The target, a CopG family ribbon-helix-helix protein from Pseudomonadota: MHFVAVIDKEPGSAFGIRFPEAPGCFSAADSFEDILPNAVEALALYFEDGEEAEPRGLEAVREEVAQDVAAGAFLMLVPHVPERRRTVRVNLSLDKGLLDTLDEAARMRGMTRSAFVARAAAREIRDPAG

The starting binder, a nanobody of 124 residues: QVQLQESGGGLVQTGGSLRLSCKASGRSSDIYFTAWSRQAPGKQREFVASINRDGTRTYYSGSVKGRFTVSRDNAKETVYLQMNDLKPEDSAVYYCAASDSRHFAATRRGANYWGRGTQVTVSS

Here is the predicted structure of the unmutated complex.
């Protein structure tokens, strides 16, 4: 299923990301390339706690936010695949150089940071001999 | 660690105004988003308003848009919720929540830090 993100940018600020169909879900991106991955991660976080929201459709949302669009915001369809797995939020302290390299590798593969870390961890658990 | 403390709740008449404060302490410079949520008895917690770190973006639920204003004072490490034209349905415990991530959901697990809440009661 897909939810509509409203993307705006003020001079000197990051892109703002919000979801009219999922109130209380929002994100930000420092670059255009980060908008979609960050939006996907924010939706995953929103639904992790069993929140229920249904897409209303692009036309309905566009009409709802017409003034924002007229002021320069744009819309993006953001996929969400409902998952039955339990995801736990964790905070990690990592070397900055490693984190930067990890984020770059994830972006090149079209993956979120969390997806990349989970995949890499699962691989190491299955086959640590590398 | 970050601690959040809400204040400013109380009893107010319909049509009245109230200002809530959420003071952050500890490693509060790591906070990226701060939000207000509320929960009335027997109801699910709902998003009210949020503000980003530099104050350039504010977001509101449809039920409060036009009546509530979220703002921040970085020197005092405090986020405010100005509530005008209060209605009985605004009665709830109001919670401050915060995240040190660029991804935020004003849900139980979607925020890193939560305050203890402050009661707002709007009488007819």
């Amino acid at each position: 299923m897909h939810f509509v993100a409203v993307i705006d940018k003020e001079p000197g600020s990051a892109f703002g990301i919000r979801f009219p169909e999922a109130p209380g879900c929002f994100s930000a991106a420092d670059s255009f390339e980060d908008i979609l991955p960050n939006a996907v991660e924010a939706l995953a976080l929103y639904f992790e706690d069993g929140e229920e929201a249904e897409p209303r459709g692009l036309e309905a949302v566009r009409e709802e936010v017409a003034q924002d669009v007229a002021a320069g915001a744009f819309l993006m369809l953001v996929p969400h695949v409902p998952e039955r797995r339990r995801t736990v939020r964790v905070n990690l302290s990592l070397d900055k150089g490693l984190l930067d390299t990890l984020d770059e590798a994830a972006r090149m593969r079209g993956m979120t940071r969390s997806a990349f870390v989970a995949r890499a961890a699962a691989r190491e658990i299955r086959d640590p001999a590398g | 660690q970050v601690q959040l403390q809400e204040s400013g709740g109380g009893l107010v008449q319909t049509g009245g105004s109230l200002r809530l404060s959420c003071k952050a302490s500890g490693r509060s410079s790591d906070i990226y988003f701060t939000a207000w949520s509320r929960q009335a008895p027997g109801k699910q917690r709902e998003f009210v308003a949020s503000i980003n770190r530099d104050g350039t973006r504010t977001y509101y639920s449809g039920s409060v848009k036009g009546r509530f204003t979220v703002s921040r004072d970085n020197a005092k490490e405090t986020v405010y919720l100005q509530m005008n034209d209060l209605k009985p349905e605004d009665s709830a415990v109001y919670y401050c929540a915060a995240s040190d991530s660029r991804h935020f959901a004003a849900t139980r697990r979607g925020a890193n830090y939560w305050g203890r809440g402050t009661q707002v009661t709007v009488s007819s």

The site spans the target's strands around Gly16 and Phe26, a helix carrying Glu41, Leu45 and Tyr46, and loops bearing Asp30 and Asp49. The binder meets it with its three variable loops (CDR1 to CDR3) and framework residue Phe47. Numbering is sequential along each chain, not by an antibody scheme.

Every structure and outcome here is computed, not measured. Each candidate mutates the incumbent, the best design so far, and is compared with it.

## Candidate 1: position 99

Does S99A strengthen or weaken the complex with the target?

Prediction: It does neither. Binder Ser99, in CDR3, has no lasting contact with the target, nor does alanine, so the hydroxyl appears dispensable. The starting design remains the incumbent.

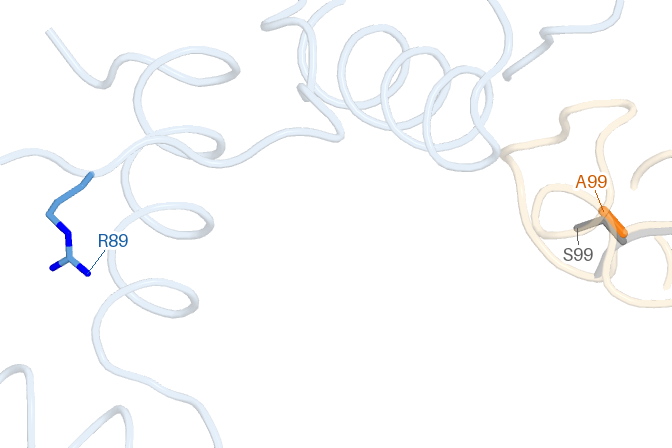
S99A near target Arg89, with the old side chain gray, the new one orange and target residues blue. These views use one predicted model apiece and draw its polar contacts as dashes; a bond that most other predictions lack is treated as absent in the text.

## Candidate 2: three CDR3 positions

Could you check whether the S99W, H103K, T107K version is a better binder than the incumbent?

Prediction: It is a far poorer binder, and is dropped. No reliable pose emerges. In the incumbent, binder His103 hydrogen-bonds to target Ser27 and rests against the helix, while binder Thr107 lies against target Tyr46, Asp49 and Glu51. Long lysines or a bulky tryptophan may not fit, but no single mutation can be blamed.

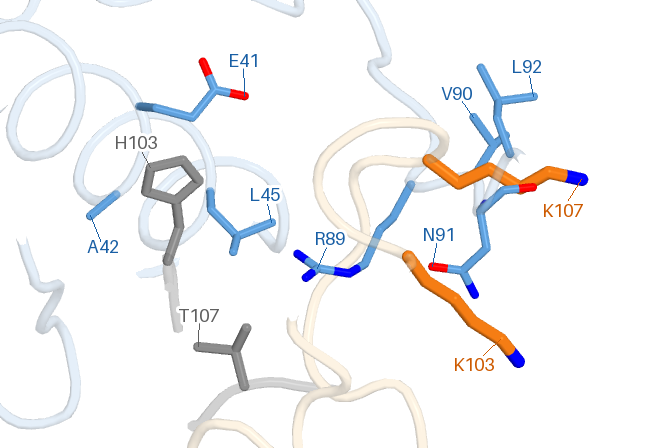
H103K and T107K laid onto the incumbent's pose, with target residues including Glu41, Ala42 and Leu45.

## Candidate 3: position 99

With S99D in the binder, is the complex more or less stable?

Prediction: About equally stable, so Ser99 stays. Aspartate, like serine, finds no steady partner. Binder Phe104 loses its packing against target Phe26, without evident cost.

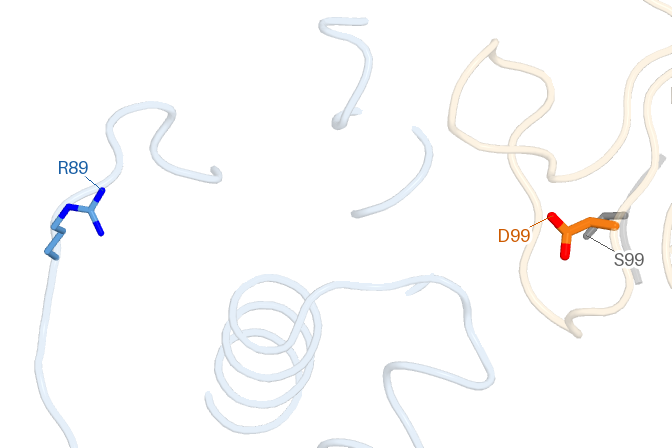
S99D beside target Arg89.

## Candidate 4: position 54

Claim: the D54E variant binds better than the incumbent. Agree or disagree?

Prediction: Disagree; it is about equal, and is not kept. Binder Asp54, in CDR2, only grazes target Ser13. Glutamate carries the same charge farther out and makes no lasting contact, so little changes.

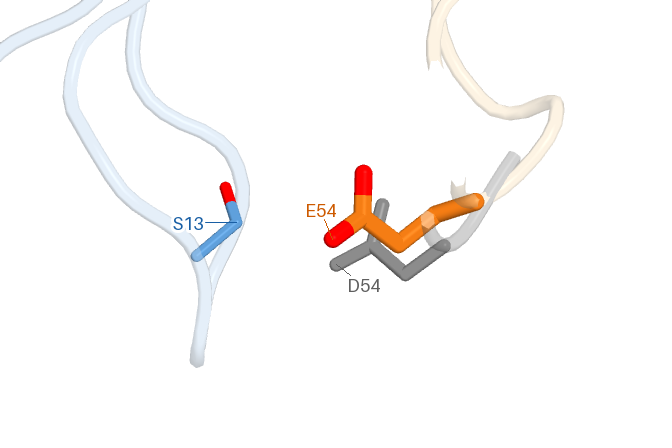
D54E beside target Ser13.

## Candidate 5: position 99

Will S99N let the binder engage the target more strongly?

Prediction: No, about as strongly. Asparagine brushes target Leu45, which serine does not reach, but so faint a touch seems to add nothing. The incumbent stands.

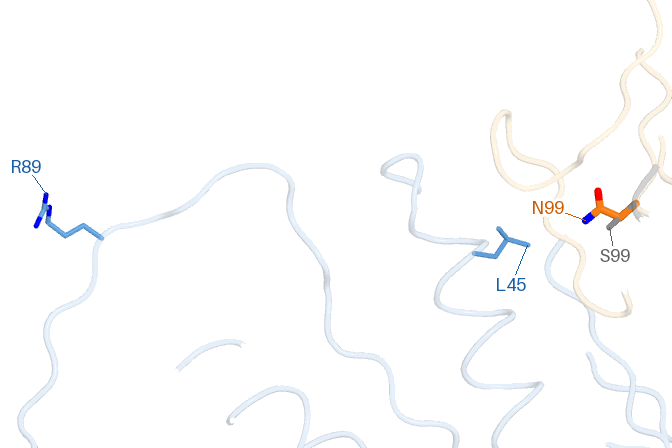
S99N with target Leu45 and Arg89.

## Candidate 6: positions 33, 50 and 102

Do F33L, S50L and R102K together strengthen or weaken the complex?

Prediction: They weaken it, and are discarded. The variant has no dependable pose. In the incumbent, binder Phe33 (CDR1) and Ser50 (CDR2) both lean on target Phe26, and binder Arg102 (CDR3) forms a salt bridge with target Asp30. Reshaping two neighbours of Phe26 may spoil the fit, though the three effects cannot be separated.

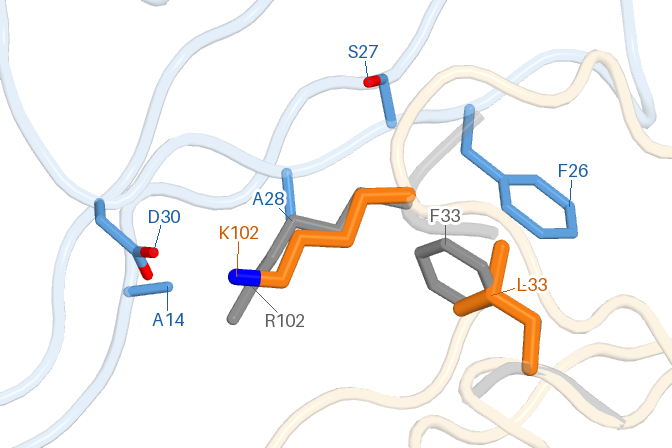
R102K and F33L laid onto the incumbent's pose, with target Phe26, Ser27, Ala28 and Asp30.

## Candidate 7: position 33

Is the F33W version a better binder than the incumbent?

Prediction: Yes, it is the better binder, and becomes the incumbent. Binder Phe33 sits against target Phe26 and Ser27; tryptophan keeps only the Phe26 contact, while binder Tyr59 gains a hydrogen bond to target Asp8. The broader ring plausibly covers Phe26 better, or shifts the binder into a better seat.

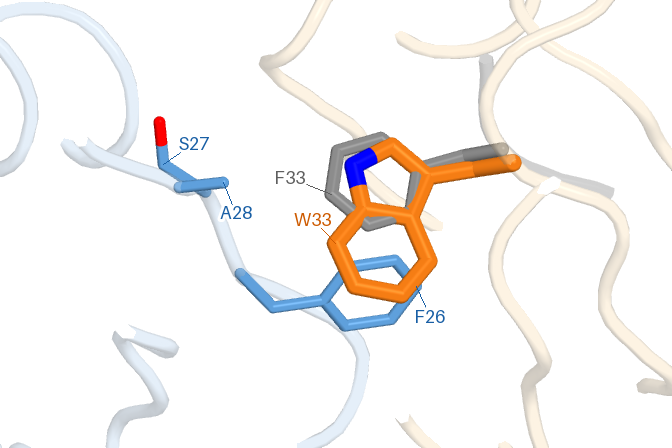
F33W with target Phe26, Ser27 and Ala28.

## Candidate 8: position 104

If F104H goes into the binder, is the complex more or less stable?

Prediction: Less stable, so Phe104 stays. Histidine preserves this CDR3 residue's backbone hydrogen bond and packing with target Phe26. The losses are elsewhere: binder Tyr32 leaves target Ala28, and binder Arg57 and Tyr59 each lose a contact with target Asp8. A smaller, more polar ring may seat the binder less well.

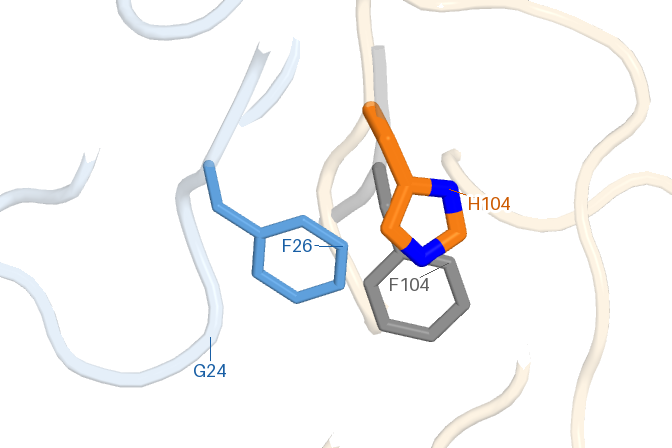
F104H with target Gly24 and Phe26.

## Candidate 9: position 59

Claim: the Y59F variant binds better than the incumbent. Agree or disagree?

Prediction: Disagree; it binds worse, and is set aside. Binder Tyr59, in CDR2, hydrogen-bonds to target Asp8 and the backbone of Ile17. Phenylalanine still lies against target Arg18 and Phe26 but makes neither bond. A ring here may need its hydroxyl to satisfy the polar groups beside it.

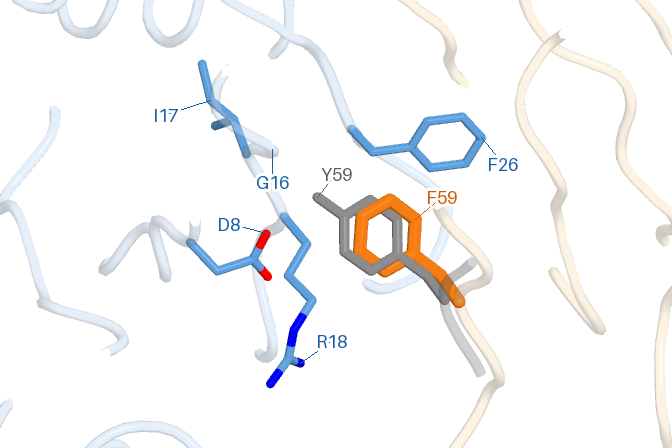
Y59F with target Asp8, Ile17, Arg18 and Phe26.

## Candidate 10: position 56

Will T56R let the binder engage the target more strongly?

Prediction: No, about as strongly, and Thr56 remains. This CDR2 threonine skims target Ser13, whereas arginine reaches the backbone of target Pro11. That hydrogen bond may be worth little if it requires immobilizing a long, flexible side chain.

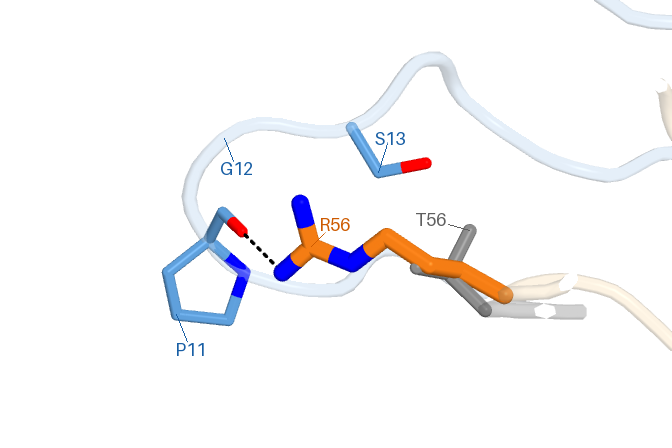
T56R with target Pro11, Gly12 and Ser13.

## Candidate 11: positions 56, 57 and 107

Do T56V, R57K and T107I together strengthen or weaken the complex?

Prediction: They do neither, and none is kept. Binder Val56 settles against target Glu10 and Ser13. Binder Lys57 retains arginine's salt bridge to target Asp8 but not its hydrogen bond to Ser13. Binder Ile107 trades threonine's contacts with target Asp49 and Glu51 for packing on Tyr46. Gains and losses may cancel.

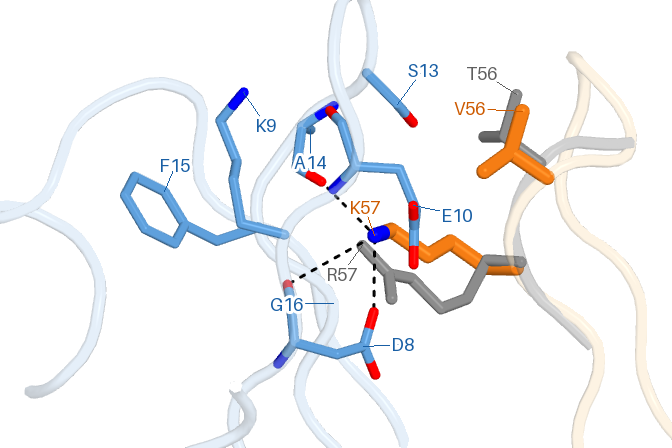
R57K and T56V with target Asp8, Glu10, Ser13 and Gly16, the old binder laid onto the new pose.

## Candidate 12: position 106

Would you judge the A106D version a better binder than the incumbent?

Prediction: Yes, it binds better, and takes over as incumbent. Binder Ala106, in CDR3, makes a backbone hydrogen bond with target Gly24. Aspartate keeps this and also packs against the glycine. No salt bridge appears, so filling space probably matters more than charge.

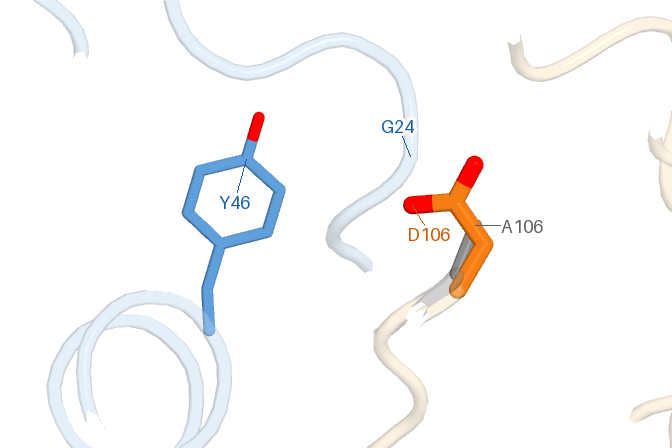
A106D with target Gly24 and Tyr46.

## Candidate 13: position 59

With Y59K in the binder, is the complex more or less stable?

Prediction: Much less stable, so Tyr59 stays. No convincing pose is found. Tyrosine bonds to target Asp8 and Ile17 and lies against Arg18 and Phe26. Lysine would bring a positive charge close to that arginine, which may explain the damage.

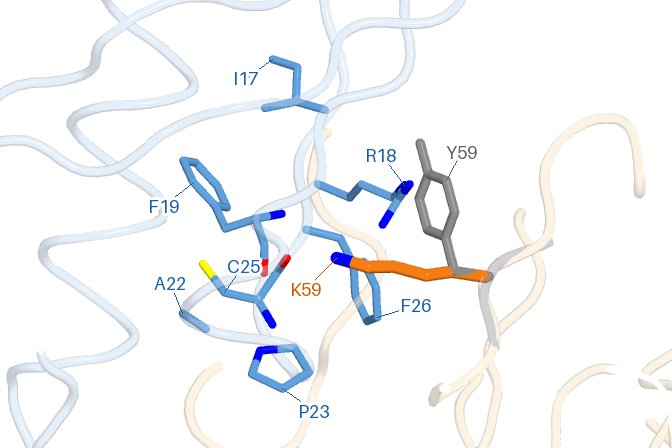
Y59K laid onto the incumbent's pose, with target Ile17, Arg18 and Phe26.

## Candidate 14: positions 57, 106 and 109

Claim: the R57L, D106L, R109S variant binds better than the incumbent. Agree or disagree?

Prediction: Agree, it binds better, and all three mutations carry forward. Binder Leu57 gives up arginine's salt bridge to target Asp8 and hydrogen bonds to Ser13 and Ala14, keeping just the packing on Gly16. Binder Leu106 holds both contacts with target Gly24. Binder Ser109, in CDR3, loses salt bridges to target Glu48 and Asp49 but adds a hydrogen bond to Asp49.

Meanwhile, binder Trp33 and Thr56 gain packing on target Ser27 and Ser13 respectively, and binder Tyr59 loses its bond to target Ile17. Leucines may suit the bare surface around glycines, and the salt bridges appear expendable, but credit belongs to the set.

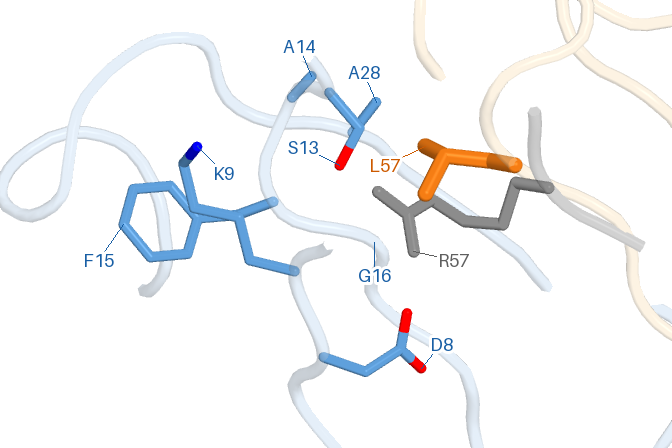
R57L with target Asp8, Ser13, Ala14 and Gly16.

## Candidate 15: positions 56, 103 and 109

Will T56S, H103T and S109R let the binder engage the target more strongly?

Prediction: No, about as strongly, and the incumbent holds. Binder Ser56 has a looser touch on target Ser13. Binder Thr103 stays against the helix but loses histidine's contacts with target Ser27 and Asn38. Binder Arg109 regains the salt bridge to target Glu48 while losing the hydrogen bonds to Asp49. These exchanges seem to balance.

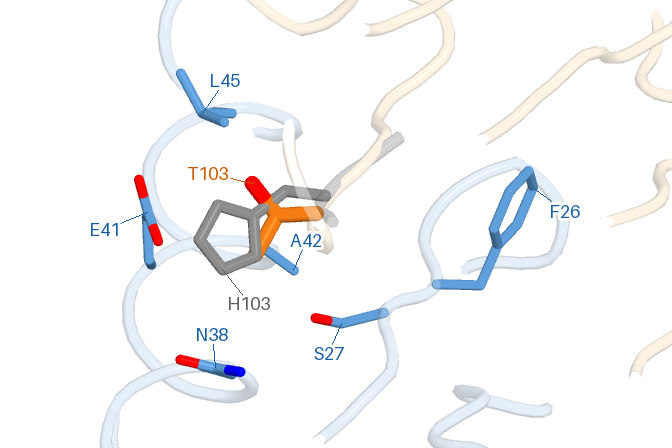
H103T with target Ser27, Asn38, Glu41, Ala42 and Leu45.

## Candidate 16: position 103

Does H103N strengthen or weaken the complex?

Prediction: It does neither, so His103 remains. Asparagine keeps the hydrogen bond to target Ser27 and adds one to Glu41, but no longer packs on Asn38 or Leu45. A compact polar side chain apparently can stand in for the ring.

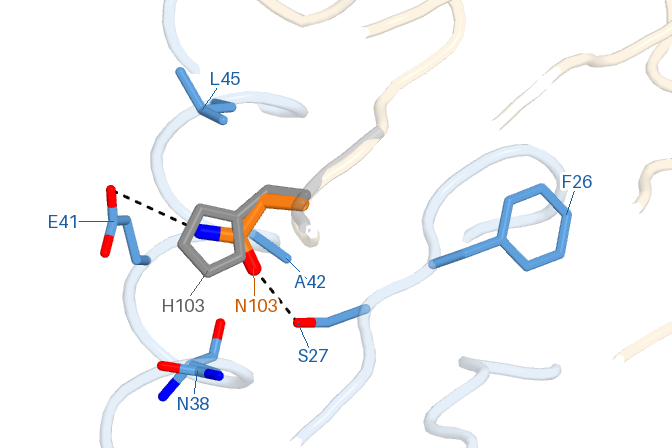
H103N with target Ser27, Asn38, Glu41, Ala42 and Leu45.

## Candidate 17: position 101

Could you check whether the S101R version is a better binder than the incumbent?

Prediction: It is a poorer binder, and is not adopted. Binder Ser101 has no steady target contact, and arginine merely brushes target Leu45. Binder His103 loses its packing on Leu45 and binder Ser109 its packing on target Glu48, although binder Arg108 gains a salt bridge to target Asp49. The added bulk may nudge CDR3 off the helix.

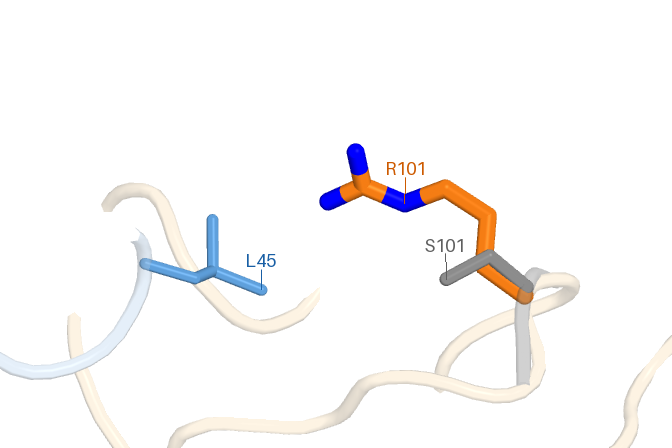
S101R beside target Leu45.

## Candidate 18: position 59

If Y59P goes into the binder, is the complex more or less stable?

Prediction: About equally stable, and Tyr59 is retained. Proline gives up tyrosine's hydrogen bond to target Asp8 and its packing on Arg18 and Phe26, and binder His103 loses target Leu45. The contacts do not explain this tolerance. The incumbent has changed since phenylalanine and lysine were tried, so tyrosine's importance may depend on its surroundings.

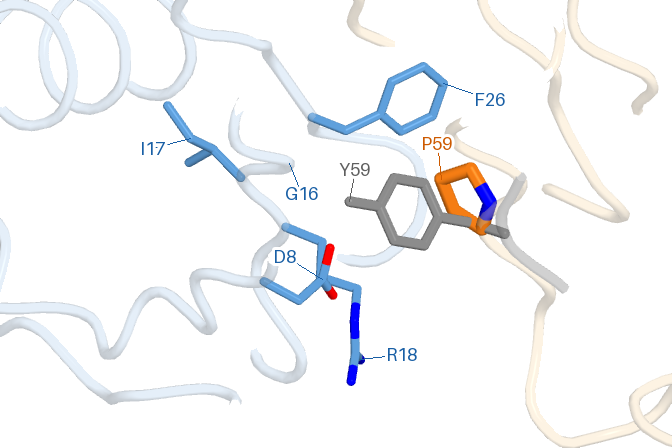
Y59P with target Asp8, Arg18 and Phe26.

## What this target wants

The best design overall is candidate 14, which carries F33W, R57L, A106L and R109S relative to the start. It is predicted to bind far better than the starting design, with a confidently modelled interface.

Its sequence: QVQLQESGGGLVQTGGSLRLSCKASGRSSDIYWTAWSRQAPGKQREFVASINRDGTLTYYSGSVKGRFTVSRDNAKETVYLQMNDLKPEDSAVYYCAASDSRHFALTRSGANYWGRGTQVTVSS

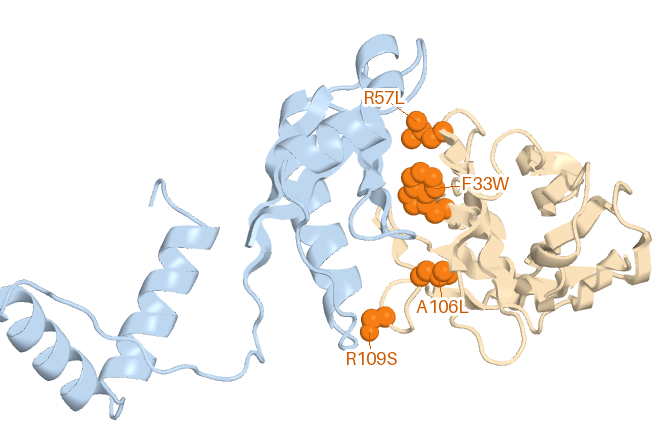
The whole final complex, with the target pale blue, the binder pale orange and side chains that differ from the start as orange spheres.

The predictions favor a binder that surrounds target Phe26, here with Trp33, Phe47, Ser50, Tyr59 and Phe104. They prefer tryptophan to phenylalanine at binder position 33, and phenylalanine to histidine at 104. At 59, tyrosine beats phenylalanine and especially lysine, although proline is tolerated in the final design.

CDR3 supplies a spine of backbone hydrogen bonds, from binder Arg102, Phe104 and Leu106 to target Ala28, Phe26 and Gly24, and from binder Arg108 and Ser109 to target Asp49. The models favor something larger than alanine at 106 and accept a compact polar residue at 103, against the helix. Leucine at 57 and serine at 109 work as part of a set, so not every target acid needs a salt bridge.

The conservative change at 54, arginine at 56 and small residues at 99 bring no predicted gain. The predictions argue against arginine at 101 and against the combinations S99W, H103K, T107K and F33L, S50L, R102K. Overall, they favor close packing on the target's strands over added positive charge.